Substitutions in a minibinder against anthranilate 1,2-dioxygenase small subunit

The target is the small subunit of anthranilate 1,2-dioxygenase from Burkholderiaceae.

Target sequence: MNVMSRPEAQHVRGKPAVPVETRLAIIDLYNAYAEALDERRYQDWAACFTEKAVYRLTTKENHDRNLPIAIIYCDGKGMIEDRAFTTVETTIAQPRTLRHFITGISVREKTESAYEVRANFLIVQTMLDRMTEIVMSGYYVDRVVESAEQGFLFEQKIAVSDTLLYPTSVVAPV

Starting binder sequence: MLEEAFEELEEILEQARRGGNREAYLEFQDEVNNIHLRAVADEDDPDKLEIISEEWLFFHKELYEVYRSR

In silico complex, binder last:
């Protein structure tokens, strides 16, 4: 082996470029996102996005193959809002409790006011007469921006589902 | 992409152009997405995948322009 690079130390993988208070504020954004979805406050959920935000739901297989095709694709906050309200009608017909668990939030600064964020998600549901079940697991590949007036908002959210199947039972935004 | 799928895609786009509210547009978008998701599910040829992806981009852009006009 003629590679001359040193092994990277476990604690030196990239420098931390993002202040603690910024990281906490971004975590607060994810908490507000999940709470709004879980409580069906879809206007609050849409308010987590910029006016021109892109929201995508895709599969891990298609994402890994760099395919642009998505299960859900919303271009702009208006389309995000429209998608959320359509979901509300379906959820009212079959009531359930939804819970987003978002963990492993990793923040890297892309520019002075823009951040690349990775996070894992797990969504469970509990219907009246059934045990709690997993709806979807996967991860987000997000771009978050800071605005002086509105704080941290999603400019892009790509939800990558671990399932290889096309979920016909997704009843709420991921 | 089969020629039959392309005819279905053109019909979806034509229906979208004839009108509807924003909720109907989401249904059209879902139909276009599902057709292409099925097309790539069993396809391994990179050249065919590129063609299917370019076709999806074309119909996505056309539907988006209809949506923006509302």
């Amino acid at each position: 082996m003629n590679v001359m690079s040193r092994p990277e130390a476990q604690h030196v993988r990239g420098k931390p470029a993002v202040p603690v208070e910024t990281r906490l504020a971004i975590i607060d954004l994810y908490n507000a996102y999940a709470e709004a979805l879980d409580e069906r406050r879809y206007q609050d959920w849409a308010a987590c996005f910029t006016e021109k935000a892109v929201y995508r739901l895709t599969t891990k297989e298609n994402h890994d193959r760099n395919l642009p095709i998505a299960i859900i694709y919303c271009d702009g906050k208006g389309m995000i809002e429209d998608r959320a309200f359509t979901t509300v009608e379906t959820t009212i017909a079959q009531p359930r409790t939804l819970r987003h668990f978002i963990t492993g939030i990793s923040v890297r600064e892309k520019t002075e006011s823009a951040y690349e964020v990775r996070a894992n998600f797990l969504i469970v549901q509990t219907m009246l007469d059934r045990m709690t079940e997993i709806v979807m697991s996967g991860y987000y590949v997000d771009r978050v921006v800071e605005s002086a007036e509105q704080g941290f908002l999603f400019e892009q959210k790509i939800a990558v589902s671990d399932t290889l199947l096309y979920p016909t039972s997704v009843v709420a935004p991921v | 992409m089969l020629e039959e799928a392309f005819e279905e895609l053109e019909e979806i786009l034509e229906q979208a152009r004839r009108g509807g509210n924003r909720e109907a547009y989401l249904e059209f978008q879902d139909e276009v997405n599902n057709i292409h998701l099925r097309a790539v599910a069993d396809e391994d040829d990179p050249d065919k995948l590129e063609i299917i992806s370019e076709e999806w981009l074309f119909f996505h852009k056309e539907l988006y322009e209809v949506y923006r006009s509302r």

Every structure and binding effect described here is computed, not measured.

1. The first variant makes two substitutions in the starting binder, V40N in helix 2 and Y67M in helix 3, and the result is a large predicted loss. Originally, V40 rests against target L67 and I69 and hydrogen-bonds through its backbone to R65, while Y67 lies on target M79 and hydrogen-bonds to its backbone and to D82. The variant cannot be placed reliably on the target, so there are no new contacts to explain the loss. The starting sequence remains the working design.

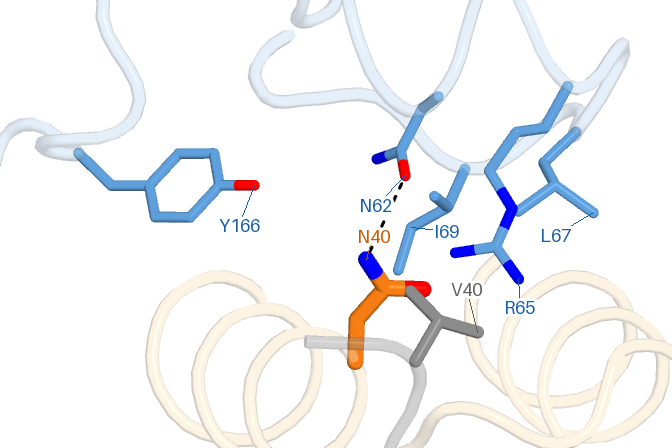
V40N near target N62, R65, L67 and I69, with the old side chain gray, the new one orange and target residues blue. Dashes in these pictures mark polar contacts in a single prediction; a bond that most other predictions lack is treated as absent in the text.

2. L26F and N34A, both in helix 2, are predicted to strengthen binding. F26 keeps the leucine's contacts with target D82 and R83 and also reaches M79. A34 meets target Y166, where the asparagine had no consistent partner. Added nonpolar contact at both sites is a plausible cause, though their shares cannot be separated. Both substitutions enter the working design.

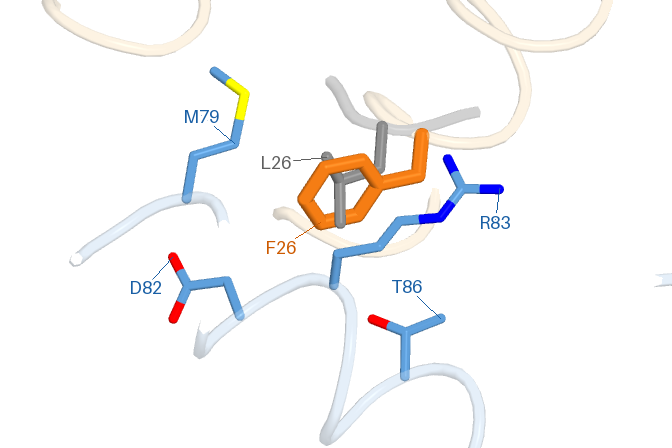
L26F with target M79, D82, R83 and T86.

3. With L49K and Y67F in helix 3, computed binding goes down sharply. Position 49 gives up hydrophobic contact with target L67 and brings a positive charge close to target R65. F67, lacking the tyrosine hydroxyl, loses the hydrogen bonds to target M79 and D82 along with the packing against M79. Charge repulsion and lost anchoring may both contribute, and neither substitution is kept.

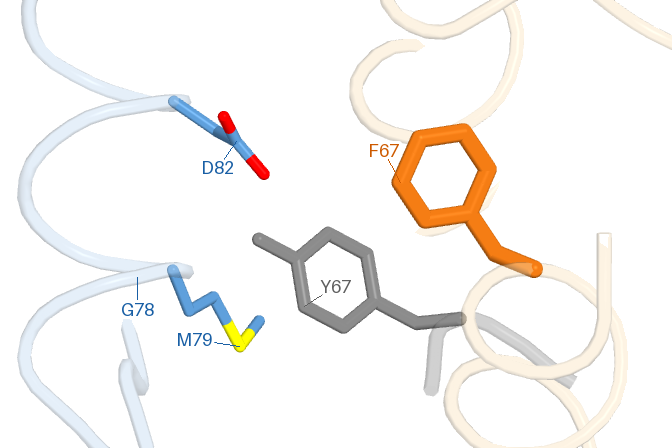
Y67F beside target G78, M79 and D82.

4. E23H in helix 2 comes with E43R in the loop after that helix, and the modelled interface deteriorates badly. H23 only grazes target T86, which E23 leaned on. R43 loses the backbone hydrogen bond to target R65 and sets a like charge beside it. The binder shifts, and its V40 also loses the bond to R65, consistent with repulsion disturbing this end of the interface. The pair is dropped.

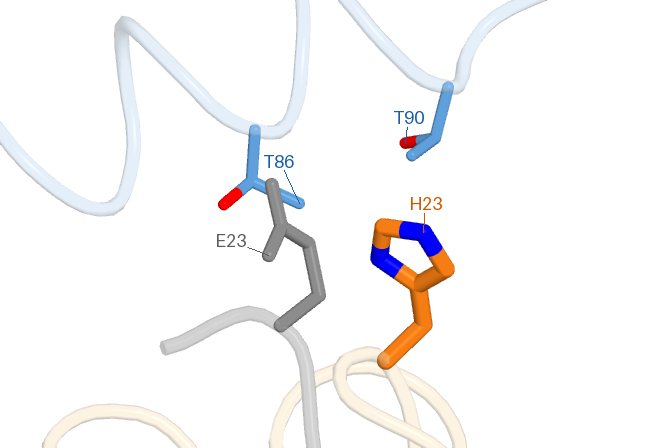
E23H with target T86 and T90.

5. The variant with A34L in helix 2 and E43W in the loop is far inferior by the score. L34 still touches target Y166, but W43 makes only glancing contact with target R65, and the backbone hydrogen bonds to it from binder positions 40 and 43 disappear. No charge is introduced here, so extra bulk at either site may be enough to unseat the loop. The working design stays as it is.

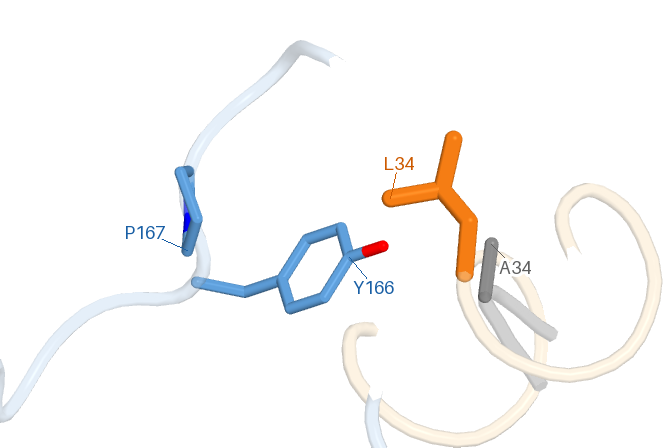
A34L next to target Y166 and P167.

6. Combining D30E and V40N in helix 2 gives a predicted loss. E30 preserves the salt bridge with target R83. N40 finds a hydrogen bond to target N62 but surrenders the valine's contacts with R65, L67 and I69. A polar amide probably suits that hydrophobic patch poorly, although the longer acid at position 30 may also matter, since nearby binder Q29 and N33 each lose a hydrogen bond to the target backbone. Neither is carried forward.

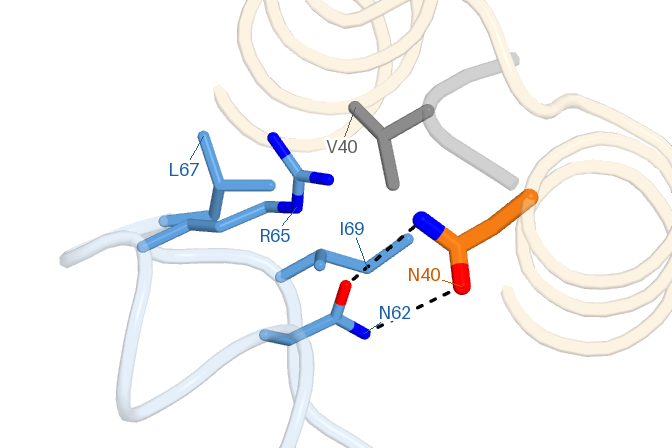
V40N among target N62, R65, L67 and I69.

7. R22N and N33W, both in helix 2, leave computed binding about the same. N22 touches target T86 in place of the arginine's salt bridge to D82. W33 exchanges hydrogen bonds to the backbone of target A70 and I71 for broad contact with T59, I69, A70 and I71, and the binder settles in a different position. The new packing may offset the lost polar contacts. The working design retains R22 and N33.

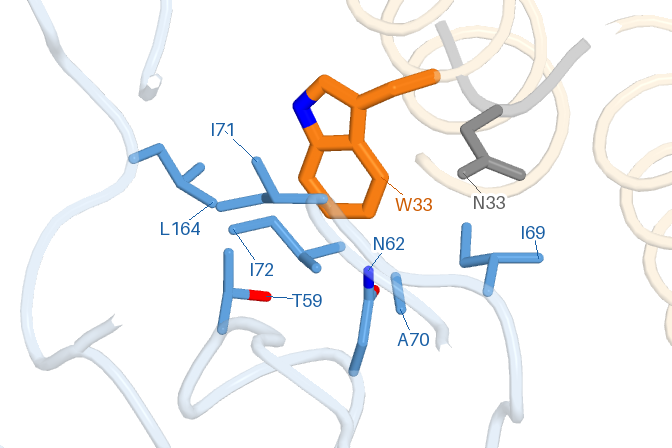
N33W with target residues including T59, I69, A70 and I71.

8. R22K in helix 2 and A41P in the loop are predicted to weaken binding greatly. Beforehand, R22 forms a salt bridge with target D82 and A41 just brushes target E61. No dependable placement emerges for the variant, so contacts cannot settle the cause. Proline restricts the backbone and might distort the turn beside binder V40, but the lysine cannot be cleared of blame. Both are discarded.

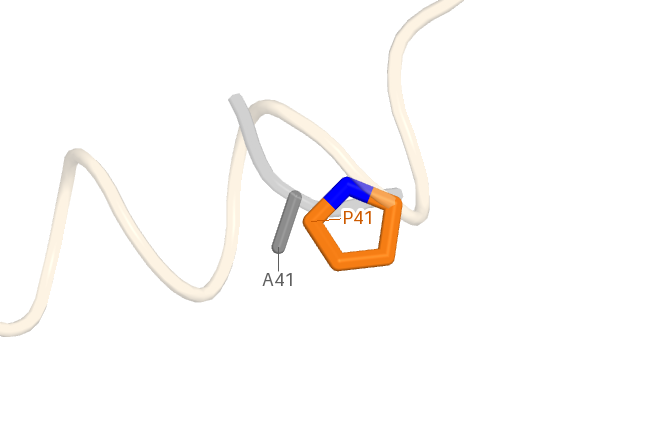
A41P, with the variant laid onto the earlier design's pose and no target residue close enough to draw.

9. Y64F and Y67D in helix 3 produce a large predicted loss. F64 stays against target M79 but no longer reaches D75. D67 holds none of the tyrosine's contacts with target M79 and D82. A short carboxylate is probably a poor match for a methionine flanked by acidic residues, offering little surface and an unfavorable charge. The working design is unchanged.

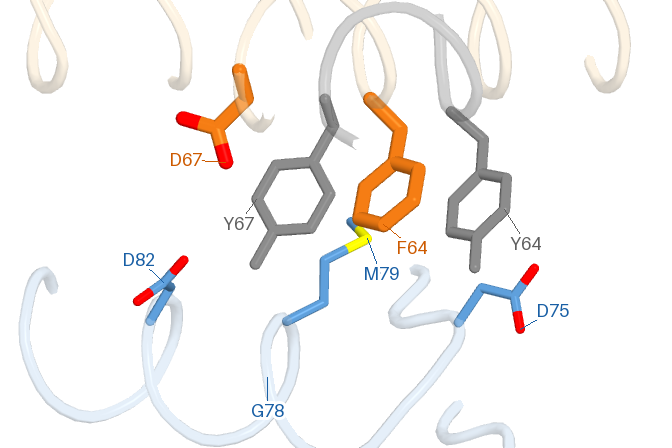
Y64F and Y67D facing target D75, G78, M79 and D82.

10. Y67W alone, in helix 3, makes computed binding go down. The indole lies against target D82 and T86, abandoning the tyrosine's packing on M79 and its hydrogen bonds. Binder R22 also loses its salt bridge to target D82. In this setting the larger ring seems to fit only at the expense of useful polar contacts, and Y67 stays.

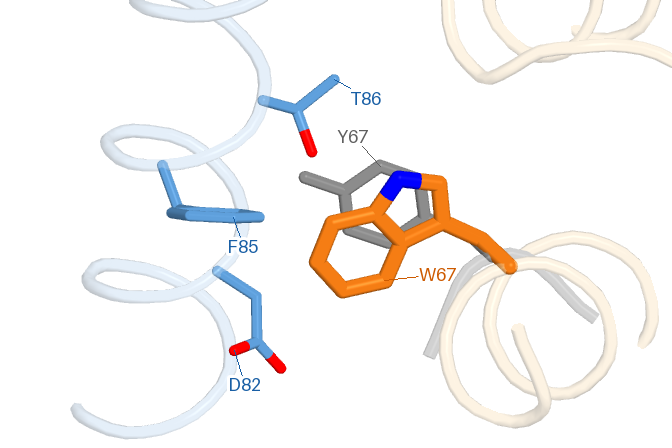
Y67W near target D82, F85 and T86, with the old binder laid onto the new pose.

11. L37N in helix 2 is inferior by the score. The leucine sits against target I69, I71 and Y166; the asparagine keeps only Y166 of these and adds a hydrogen bond to target N62. The binder moves, and its R22 loses the salt bridge to target D82. The two side chains are similar in size, which suggests that the target's isoleucines favor a nonpolar partner. L37 is retained.

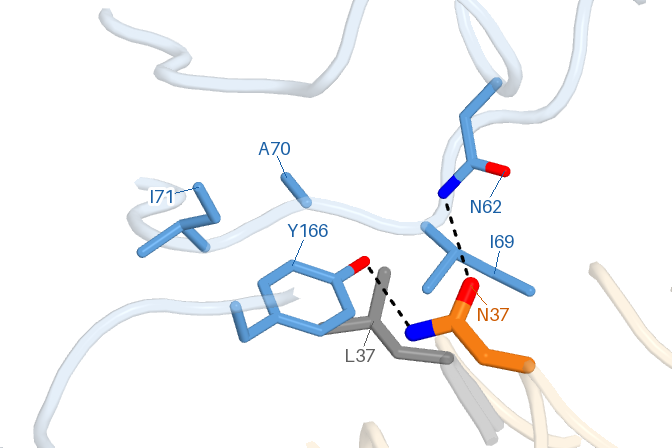
L37N with target N62, I69, I71 and Y166.

12. With Y64K in helix 3, the modelled interface improves. The tyrosine lay across target D75 and M79, whereas the lysine stays against D75 and forms a salt bridge with it. Binder F26 also picks up contact with target T86. This single substitution isolates the effect, and the likeliest reason is that a complementary charge serves D75 better than an aromatic ring does. K64 joins F26 and A34 in the working design.

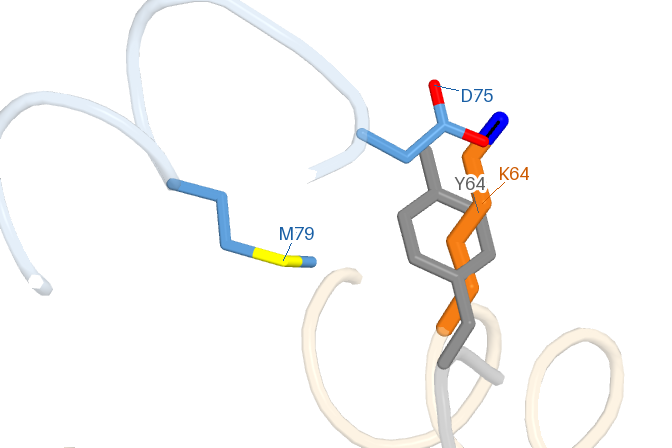
Y64K beside target D75 and M79.

13. R22Y in helix 2 and L49G in helix 3 send computed binding down steeply. Y22 touches target D82 and T86 but cannot reproduce the arginine's salt bridge to D82. G49 has almost no contact with target L67, which the leucine covered, and glycine also tends to destabilize helices. Since the variant with R22N lost the same bridge without a net penalty, L49G is a reasonable suspect, though it is not isolated. Neither is adopted.

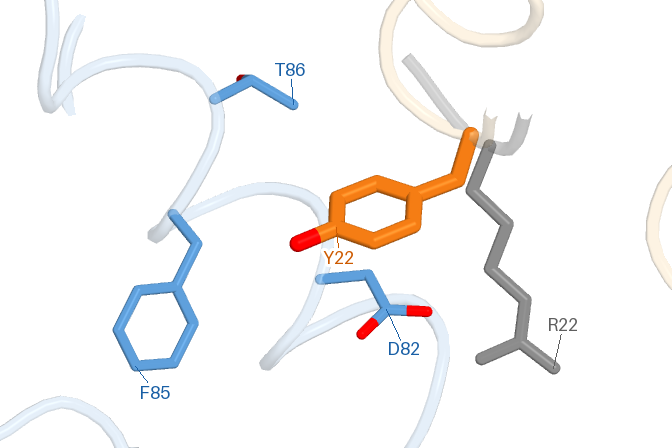
R22Y near target D82, F85 and T86.

14. D30Q in helix 2 and E43Q in the loop are predicted to weaken binding substantially. Q30 loses the salt bridge with target R83 and merely skims T168, S169 and V170. Q43 has no stable partner, and binder positions 40 and 43 both lose their backbone hydrogen bonds to target R65. Each substitution removes a negative charge near a target arginine, so poorer charge matching is a likely explanation. The working design keeps both acids.

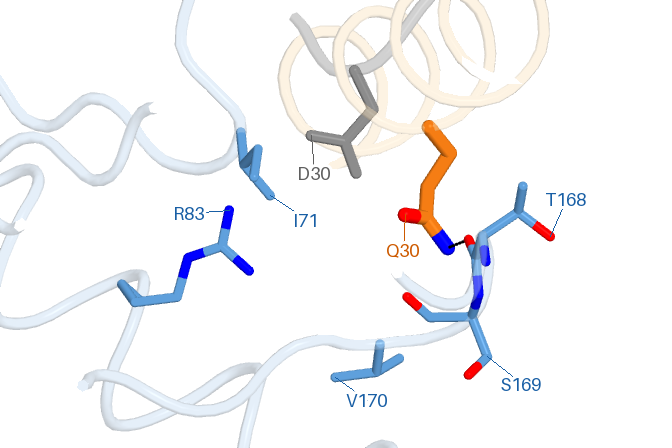
D30Q with target R83, T168, S169 and V170.

15. A41N in the loop and L57F in helix 3 bring no clear predicted gain or loss. N41 comes just within reach of target E61 and R65, where alanine had no regular contact. F57 rests on target P68 as the leucine did. The larger side chains appear to add little useful contact, and they are not kept.

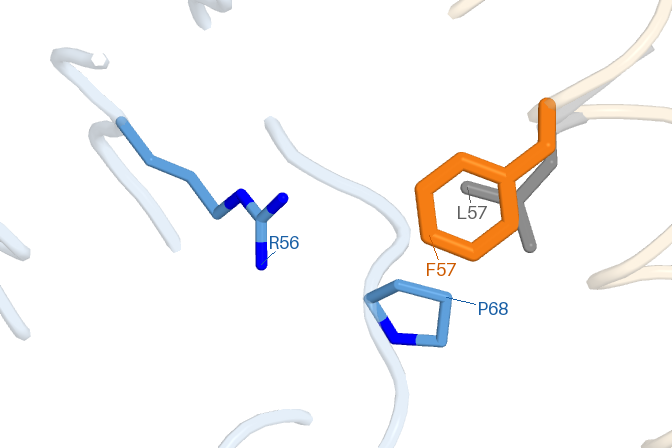
L57F next to target R56 and P68.

16. When F26Y and N33Y are made together in helix 2, the modelled interface deteriorates severely. Y26 retains target D82, R83 and T86 but loses M79. Y33 spreads over target I69, A70 and I71 without the asparagine's hydrogen bond to the I71 backbone, while binder L37 loses both isoleucines. Tryptophan at position 33 was tolerated in variant 7, so size alone is an unlikely explanation. This particular ring may displace L37, or the hydroxyl at 26 may fit poorly. Both are set aside.

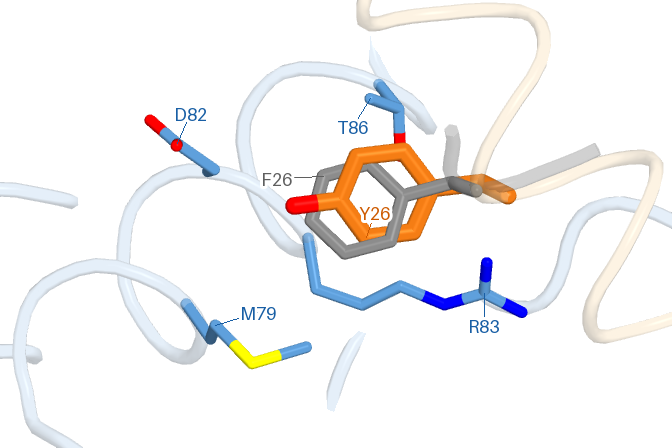
F26Y among target M79, D82, R83 and T86.

17. The variant carrying L37F in helix 2 and L57A in helix 3 is about level by the score. F37 keeps target I69 and exchanges I71 for T59 and Y166, while A57 no longer reaches target P68. Position 37 may accept another hydrophobe while position 57 contributes little, or a gain at one may cancel a loss at the other. The working design keeps both leucines.

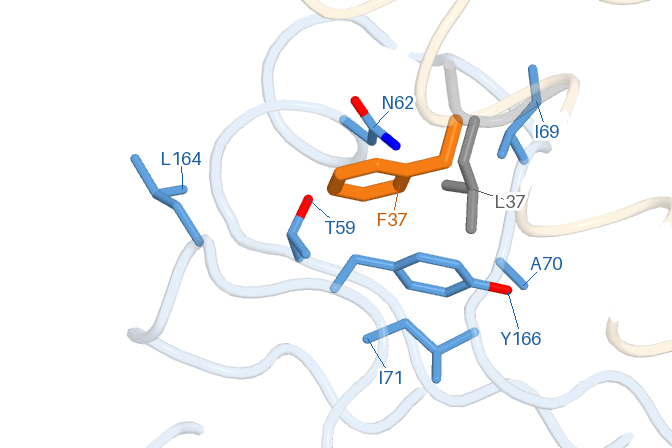
L37F with target residues including T59, I69, I71 and Y166.

18. Y25W in helix 2 and Y67W in helix 3 yield a predicted gain. W25 lies against target M79, as the tyrosine did. W67 gives up hydrogen bonds to the backbone of target G78 and M79, but covers G78, M79 and D82 and still hydrogen-bonds to D82. In variant 10 the same substitution left M79 and made no such bond. The binder now also has W25 and K64, either of which may help seat the indole, so the credit cannot go to one tryptophan. Both are carried forward.

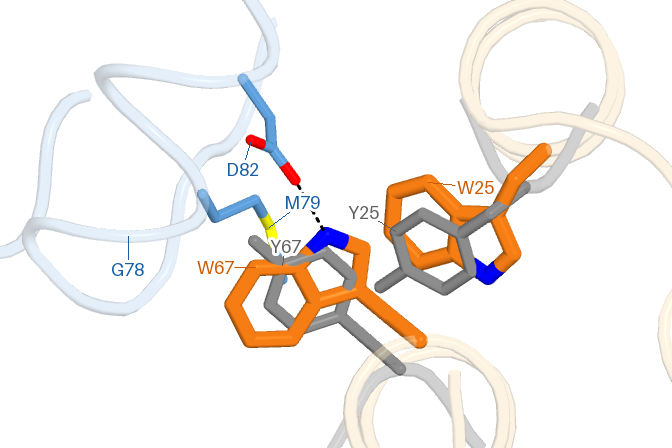
Y67W and Y25W around target G78, M79 and D82.

Variant 18 is the best design overall. It carries Y25W, L26F, N34A, Y64K and Y67W, and shows a large predicted gain over the starting binder.

Final binder sequence: MLEEAFEELEEILEQARRGGNREAWFEFQDEVNAIHLRAVADEDDPDKLEIISEEWLFFHKELKEVWRSR

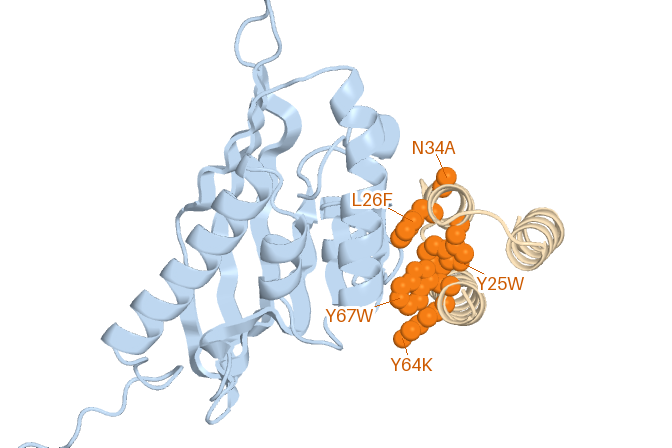
The final complex, with the target pale blue, the binder pale orange and the side chains that differ from the start as orange spheres.

For this target, the predictions favor aromatic side chains around its M79, supplied by binder W25, F26 and W67. Position 67 does best with a ring that both covers M79 and hydrogen-bonds to target D82, and whether tryptophan manages this appears to depend on its neighbors. Around that cluster they favor complementary charges: binder K64 against target D75, binder R22 against target D82, and binder D30 against target R83.

Along the target's L67 to Y73 stretch, the favored design presents hydrophobic L37, V40, L49 and W56, with Q29 and N33 hydrogen-bonding to the target backbone. It keeps a small alanine at position 34, and an acidic E43 in a loop whose backbone engages target R65. Binder position 57 looks tolerant, and position 37 may also take phenylalanine.

The predictions argue against asparagine at binder positions 37 and 40, positive charge near target R65, and removing the acids at binder positions 30 and 43. They also disfavor variants with proline at 41, glycine at 49, tyrosines at both 26 and 33, or a side chain at 67 that cannot donate a hydrogen bond. Most of these warnings come from paired substitutions, so they are firmer for the combinations than for any one residue.